The target was a parvulin-like PPIase, or possibly one domain of it, with the sequence: MADKIKASHILIATADGERSRSQLSAEDAEAKIKELKEELDNGADFGELAKANSDCPSGADGGDLGFFGPNDMVPSFGAAAFKLEKGEASDVVKTSFGFHLILRTG

The starting nanobody, numbered sequentially along the chain rather than by an antibody scheme, was: QVQLVETGGGLVQPGGSLRLSCTASGFDLNYNVMTWYRQAPGKQRELVAVIFISSGRTNYTDSVRGRFTISRDNTKNMVYLQMNSLKPEDTAVYYCNVELGPSWGQGTQVTVSS

Structure prediction before any mutation:
Amino acid sequence: MADKIKASHILIATADGERSRSQLSAEDAEAKIKELKEELDNGADFGELAKANSDCPSGADGGDLGFFGPNDMVPSFGAAAFKLEKGEASDVVKTSFGFHLILRTG
Amino acid sequence: QVQLVETGGGLVQPGGSLRLSCTASGFDLNYNVMTWYRQAPGKQRELVAVIFISSGRTNYTDSVRGRFTISRDNTKNMVYLQMNSLKPEDTAVYYCNVELGPSWGQGTQVTVSS
């Protein structure tokens, strides 16, 4: 049976990303998400960063995606999320939507 | 496979109502975020309404606030968009979506015309 995890994420969308309303080039979006990764590594709260910066609707709820299985999201997101330990945040993850940070919470 | 199918659209006069349905299959009902988007002719898709499953919170784009209501029925694996007081500018193809989920489906056409 496939296991499920709980995770939150932050998306910085690119102009050419799926379902994007962003004007950011891939270079600018990548720079932004790296800046957020530095803030996270320096102790910033993941949920607050999501509320302030995420281009996804989940950002308003701290980036919370709830529980999901390995095939419920786009493949690159799922692969990165399922490598995380509970409590661990990812490095920058690229998907067809743009650039992400992922925090496994369950 | 994760699939979303939209139904319930149609032709309606200004001031009328429609209820759209989104049927989800192949994914976990624990998804935190489900949304409705719409695309009017010649425009980009825009977010219309969102429901945060775990909290029950909802949010809406300003142009529909007070007129549209997003809701969910976990027992039927469905999400709804109740649209009241419809206006010509609500004319669009409506799509439901799960954040980071499958590509856009066929959508359902809503046309508001006298």

All structures and binding outcomes described here were computed, and none was tested by experiment.

The first variant, R57N in CDR2, was predicted to impair binding. The binder's R57 had formed a salt bridge with target D61 and a hydrogen bond to the backbone of target A60, whereas the asparagine held no lasting contact. Shorter and uncharged, it probably could neither reach this acidic helix nor complement its charge. The starting design remained the parent.

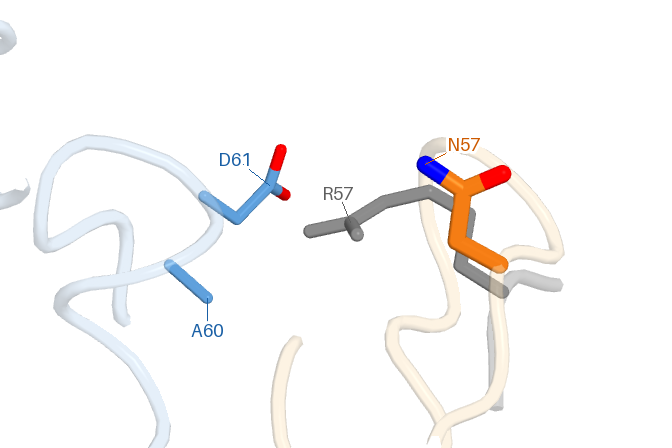
R57N beside target A60 and D61, with the old side chain in gray, the new one in orange and target residues in blue. Dashes in these pictures mark polar contacts in a single prediction; only those that persist from model to model count as bonds in the text.

Combining F27Y in CDR1 with L100Y in CDR3 was predicted to impair binding severely. Binder F27 had only grazed target D72, but L100 had sat in a largely hydrophobic pocket lined by target H9, M73, F77, F97 and H100, its backbone hydrogen-bonded to that of V74. The variant could not be placed reliably on the target. A bulkier, hydroxyl-bearing ring may have fitted the pocket poorly, although the two mutations were not tested separately.

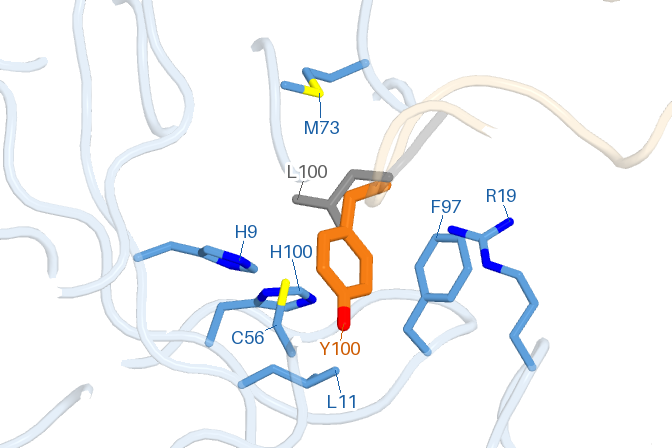
L100Y among target H9, M73, F97, H100 and neighbouring residues.

R57D/L100Y was also predicted to impair binding, and the nanobody adopted a different pose. Binder D57 paired with target K4 instead of D61, while Y100 lay against target C56, L65 and M73, without the leucine's aromatic partners. Charge repulsion near D61 and a poor fit in the pocket could each have contributed to the move, and the new salt bridge evidently did not compensate.

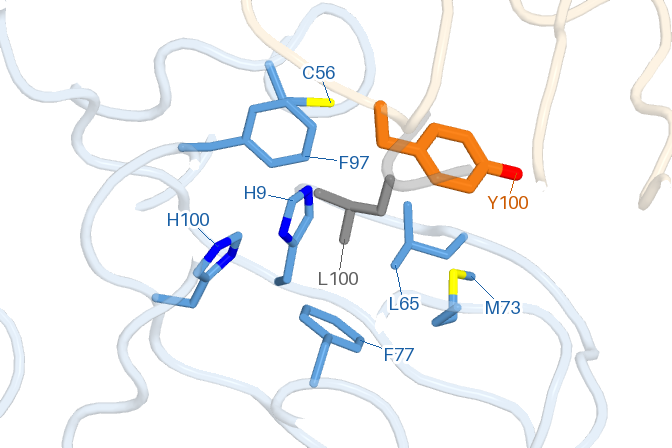
L100Y with target C56, L65, M73 and the nearby aromatic residues.

On its own, G101E in CDR3 was predicted to impair binding. The glutamate kept the glycine's backbone hydrogen bond to target R19 but formed no salt bridge with it. Although binder P102 gained a contact with target V74, it lost its hydrogen bond to R19, and binder L100 lost its backbone bond to V74. The mutation therefore seemed to disturb the loop, perhaps because it brought a negative charge close to target D72.

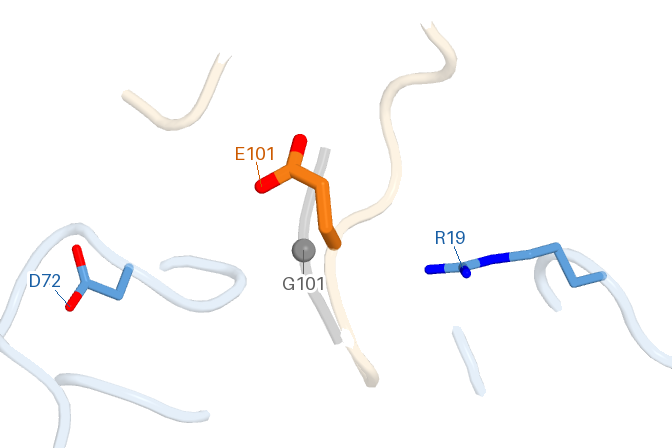
G101E with target R19 and D72.

The CDR3 mutation E99T was predicted to impair binding greatly. In the parent, E99 had hydrogen-bonded to target H9 and to both the side chain and backbone of S58, while resting against C56 and L65. With threonine, no dependable binding mode emerged. This short, neutral side chain presumably could not replace a carboxylate that reached well into the site.

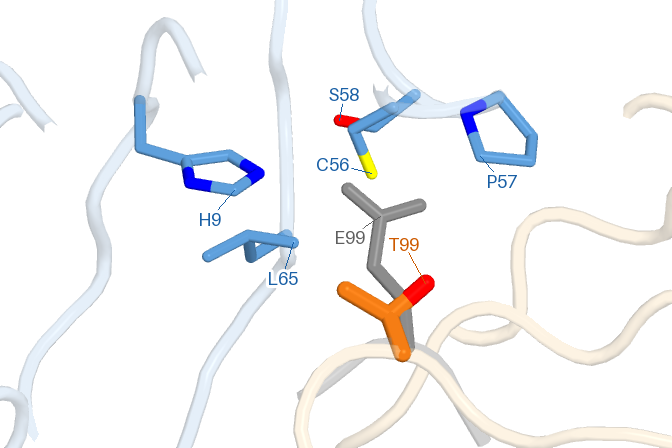
E99T with target H9, C56, P57, S58 and L65.

A severe impairment of binding was likewise predicted for Y31L/R57N, for which the pose was uncertain. Binder Y31, in CDR1, had lain against target F68 and D72 and hydrogen-bonded to the D72 backbone. Because R57N alone had been less damaging, the additional harm pointed to Y31L. Leucine preserves hydrophobicity but offers neither the flat ring nor the hydroxyl of tyrosine.

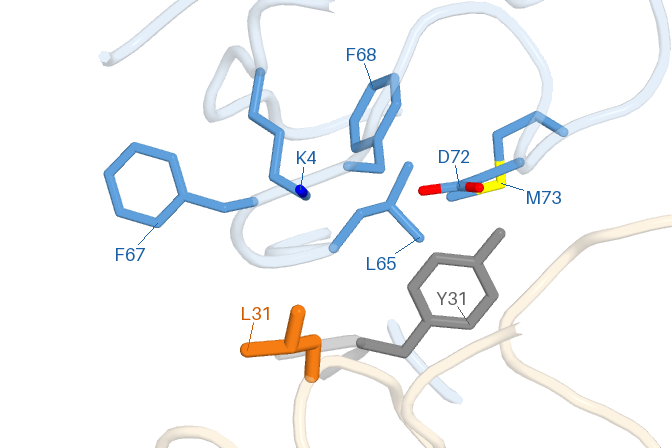
Y31L, with the variant laid onto the earlier design's pose, near target F68, D72 and surrounding residues.

S54L in CDR2, together with S103T in CDR3, was predicted to impair binding. Both serines had been peripheral, with S54 brushing target D61 and D64, and S103 brushing E18 and R19. Even so, the variant had no well-defined pose. Leucine may have been ill suited to an acidic surface, but such marginal contacts did not explain the result. The starting design was still the parent.

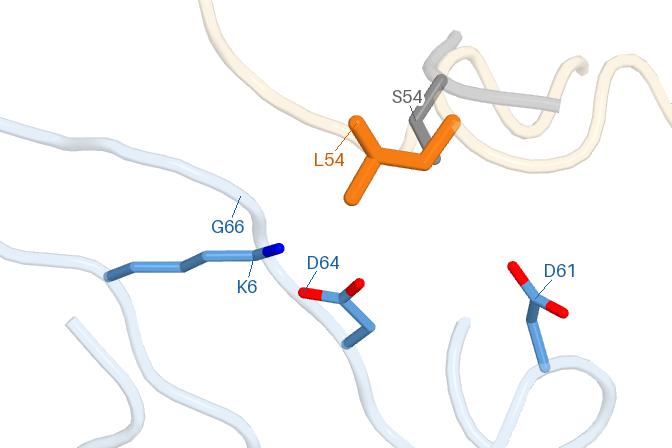
S54L near target K6, D61, D64 and G66.

D28Y/P102W, spanning CDR1 and CDR3, was predicted to improve binding. Binder residue 28 gave up its salt bridge and retained only slight contact with target K4. The tryptophan lost the proline's backbone bond to target R19, but covered M73, V74 and P75 and hydrogen-bonded to the backbone of N71. Elsewhere, binder N30 gained a backbone bond with target F67, N32 bonded to D61 and V2 met D72, while binder T35, F52 and N97 lost contact with P57, S58 and R19, respectively. Added nonpolar burial and closer CDR1 pairing plausibly outweighed the losses, though neither mutation could be credited alone. This variant became the parent.

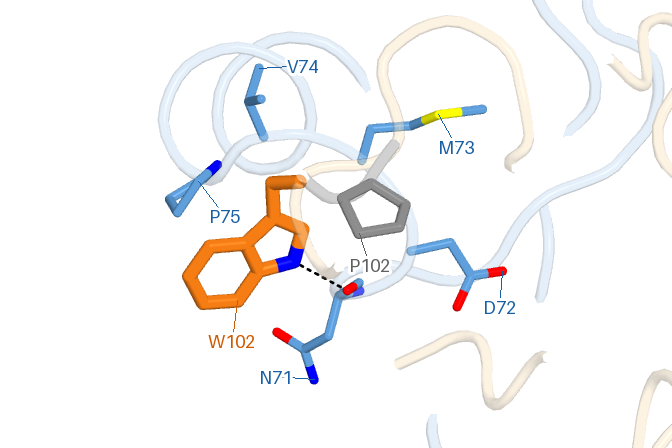
P102W beside the target loop from N71 to P75.

The adjacent CDR3 mutations G101F/W102A were predicted to improve binding further. Binder F101 rested against target D72, and A102 replaced the tryptophan's contacts with a backbone-to-backbone hydrogen bond to that same residue. Binder V2 no longer touched D72. The large ring at 102 was thus dispensable in this context, and moving the bulk one position earlier may have let the main chain approach the target loop. Both mutations were carried forward.

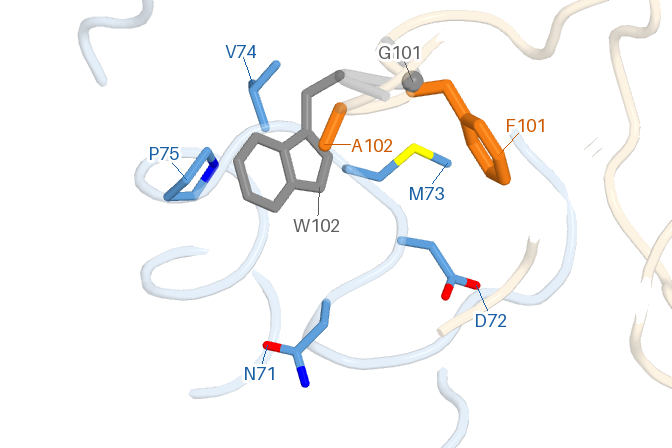
G101F and W102A beside target N71, D72, M73, V74 and P75.

Against this parent, Y28D/Y31Q in CDR1 was predicted to impair binding sharply. The restored aspartate did not recover its salt bridge with target K4. Binder Q31 lost the tyrosine's contact with target F68 and its hydrogen bond to D72, and merely skimmed L65, G66, F67 and M73. The backbone bond between binder A102 and target D72 also disappeared. Taken with the Y31L variant, this suggested that position 31 needed an aromatic ring as well as a polar group, although Y28D may have shared responsibility.

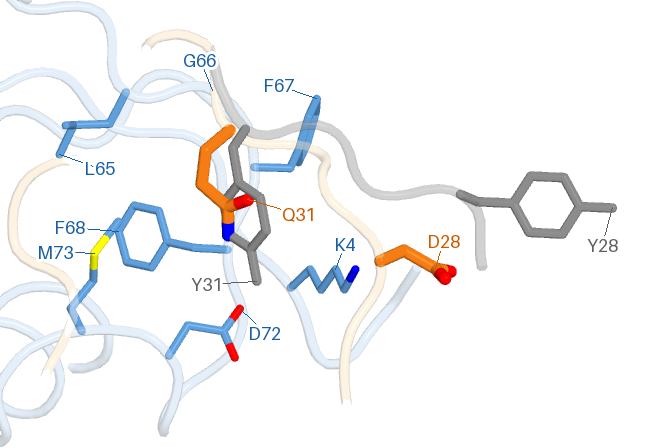
Y28D and Y31Q with target K4, F68, D72 and neighbouring residues.

F27D in CDR1 with V98Q in CDR3 was predicted to impair binding. Residue 27 stayed in only faint contact with target K4. Binder V98 had scarcely engaged the target, whereas Q98 hydrogen-bonded to the L65 backbone and, through its own backbone, to R19. Binder Y37 also gained a bond to target R19, and F101 reached M73. These gains did not account for the outcome. One possibility was that the two hydrophobic residues had supported the nanobody's own loops.

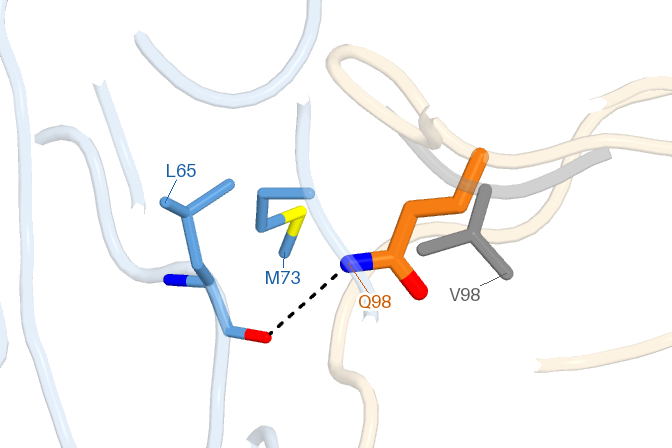
V98Q with target L65 and M73.

The conservative CDR3 mutation E99Q was predicted to impair binding severely. The pose shifted, and the glutamine lost the hydrogen bonds to target H9 and S58, keeping only glancing contact with M73 and F97. Since glutamine has nearly the size and shape of glutamate, the result implied that length was insufficient and that the negatively charged carboxylate mattered.

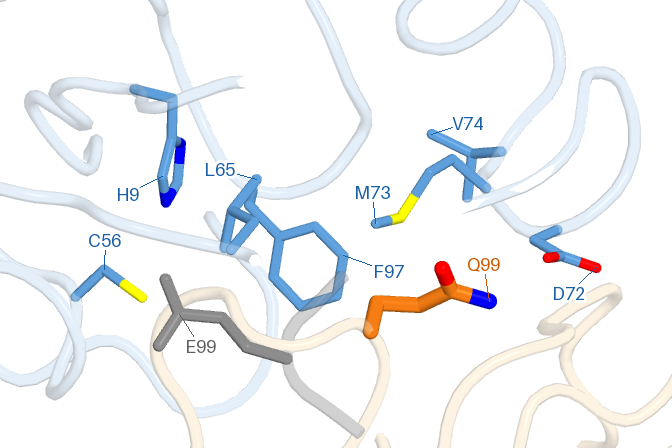
E99Q with target H9, M73, F97 and nearby residues.

F52L, a single mutation in CDR2, was predicted to improve binding. Leucine touched the same target residues as phenylalanine, P57 and D61, so the differences lay elsewhere. Binder S55 gained a hydrogen bond to target D61, and binder E99 exchanged its bonds to H9 and S58 for a salt bridge with R19. The smaller, still hydrophobic side chain may have allowed CDR2 to settle closer to the helix. The variant was adopted as the parent.

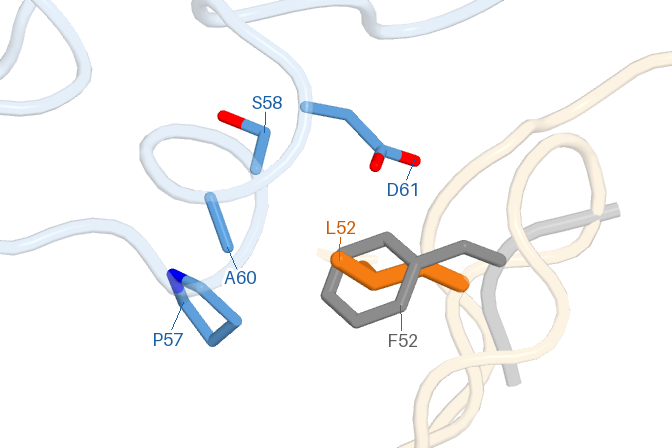
F52L against target P57, S58, A60 and D61.

L52S/F101G, in CDR2 and CDR3, was predicted to impair binding. Binder S52 hydrogen-bonded to target D61 but gave up the contact with P57, and binder S54 lost the bond it had made to D61 in the parent. G101 neither lay against target D72 nor kept the backbone bond that F101 had by then formed with R19. Binder E99 returned from R19 to H9 and S58. The loss of nonpolar surface was a likely cause, but it could not be apportioned between the two sites.

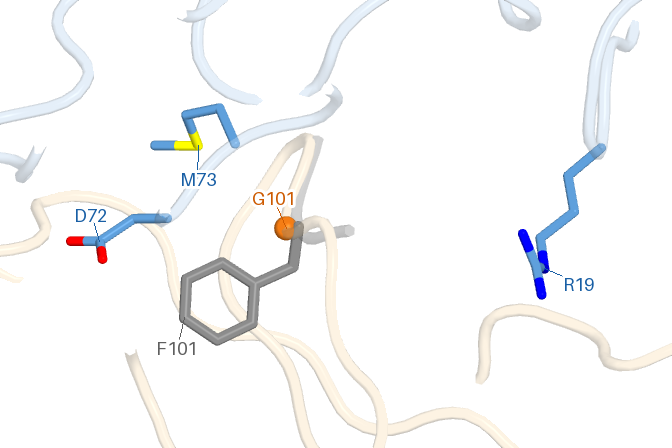
F101G with target R19, D72 and M73.

Pairing V33I in CDR1 with E99G in CDR3 was predicted to impair binding greatly. Isoleucine kept the valine's contact with target P57 but not with S58, and glycine abolished the salt bridge with target R19. New contacts from binder Y28 to target K4 and from Y31 to M73 did not make up for this. Given the threonine and glutamine variants, removal of the carboxylate was probably the main cause.

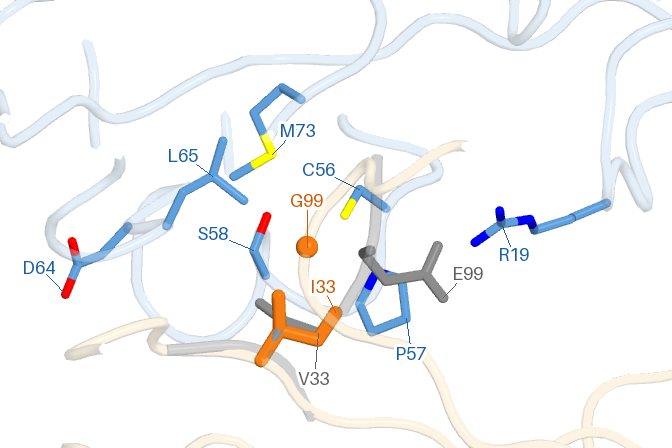
V33I and E99G with target R19, P57, S58 and surrounding residues.

F27L/V33T, both in CDR1, was predicted to leave binding essentially unchanged. Binder F27 had rested on target K4 in this parent, whereas L27 made no persistent contact. T33, similar in shape to valine, stayed against target S58 but lost P57. Binder E99 again switched from R19 to H9 and S58, suggesting that either arrangement could serve. The parent was retained.

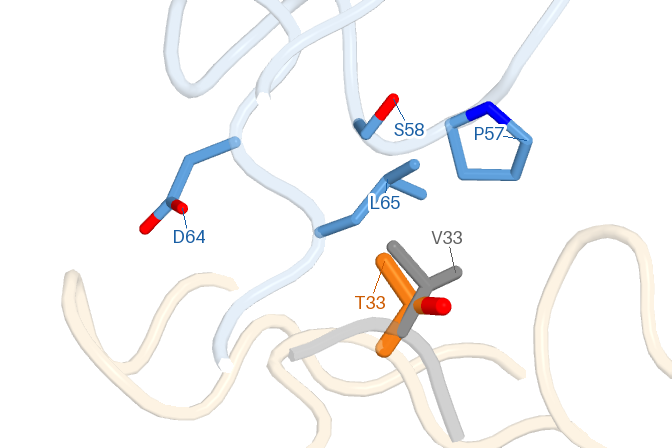
V33T with target P57, S58, D64 and L65.

The best design overall carried D28Y/F52L/G101F/P102A. It had a confidently modelled interface and was predicted to bind far better than the starting nanobody. Its sequence was: QVQLVETGGGLVQPGGSLRLSCTASGFYLNYNVMTWYRQAPGKQRELVAVILISSGRTNYTDSVRGRFTISRDNTKNMVYLQMNSLKPEDTAVYYCNVELFASWGQGTQVTVSS

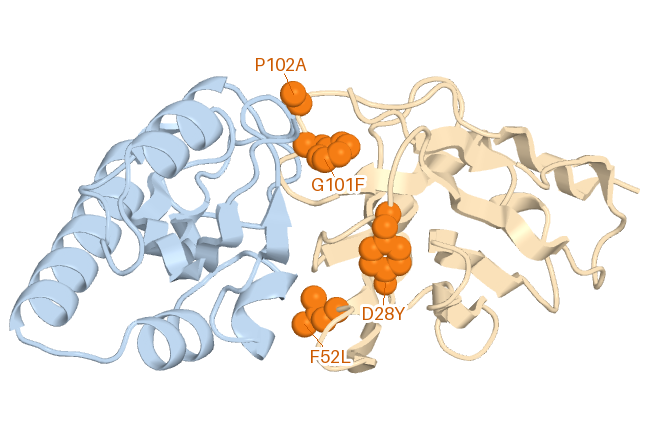
The final complex, with the target in pale blue, the binder in pale orange and side chains that differ from the start as orange spheres.

In sum, the predictions favored a binder anchored by E99, L100 and Y31. Position 99 needed a glutamate, whose carboxylate could engage either target R19 or H9 and S58. Leucine at 100 suited the pocket around target M73, F77 and F97, and tyrosine at 31 suited F68 and D72. Around these anchors, the models preferred F101 with a small residue at 102 along the target's D72 loop, and backbone pairing of binder N30 and N32 with the target strand at F67 and L65. At the target's P57–D61 helix, they favored a medium-sized hydrophobic residue at 52, arginine at 57, and serines at 54 and 55 donating hydrogen bonds to D61.

The predictions argued against removing the charge at 99 or 57 and against introducing glutamate at 101. Less directly, because these were tested only alongside other mutations, they also disfavored tyrosine at 100 and loss of the ring at 31. New hydrogen bonds or salt bridges did not by themselves improve predicted binding, particularly when hydrophobic side chains or their contacts were given up in the same variant.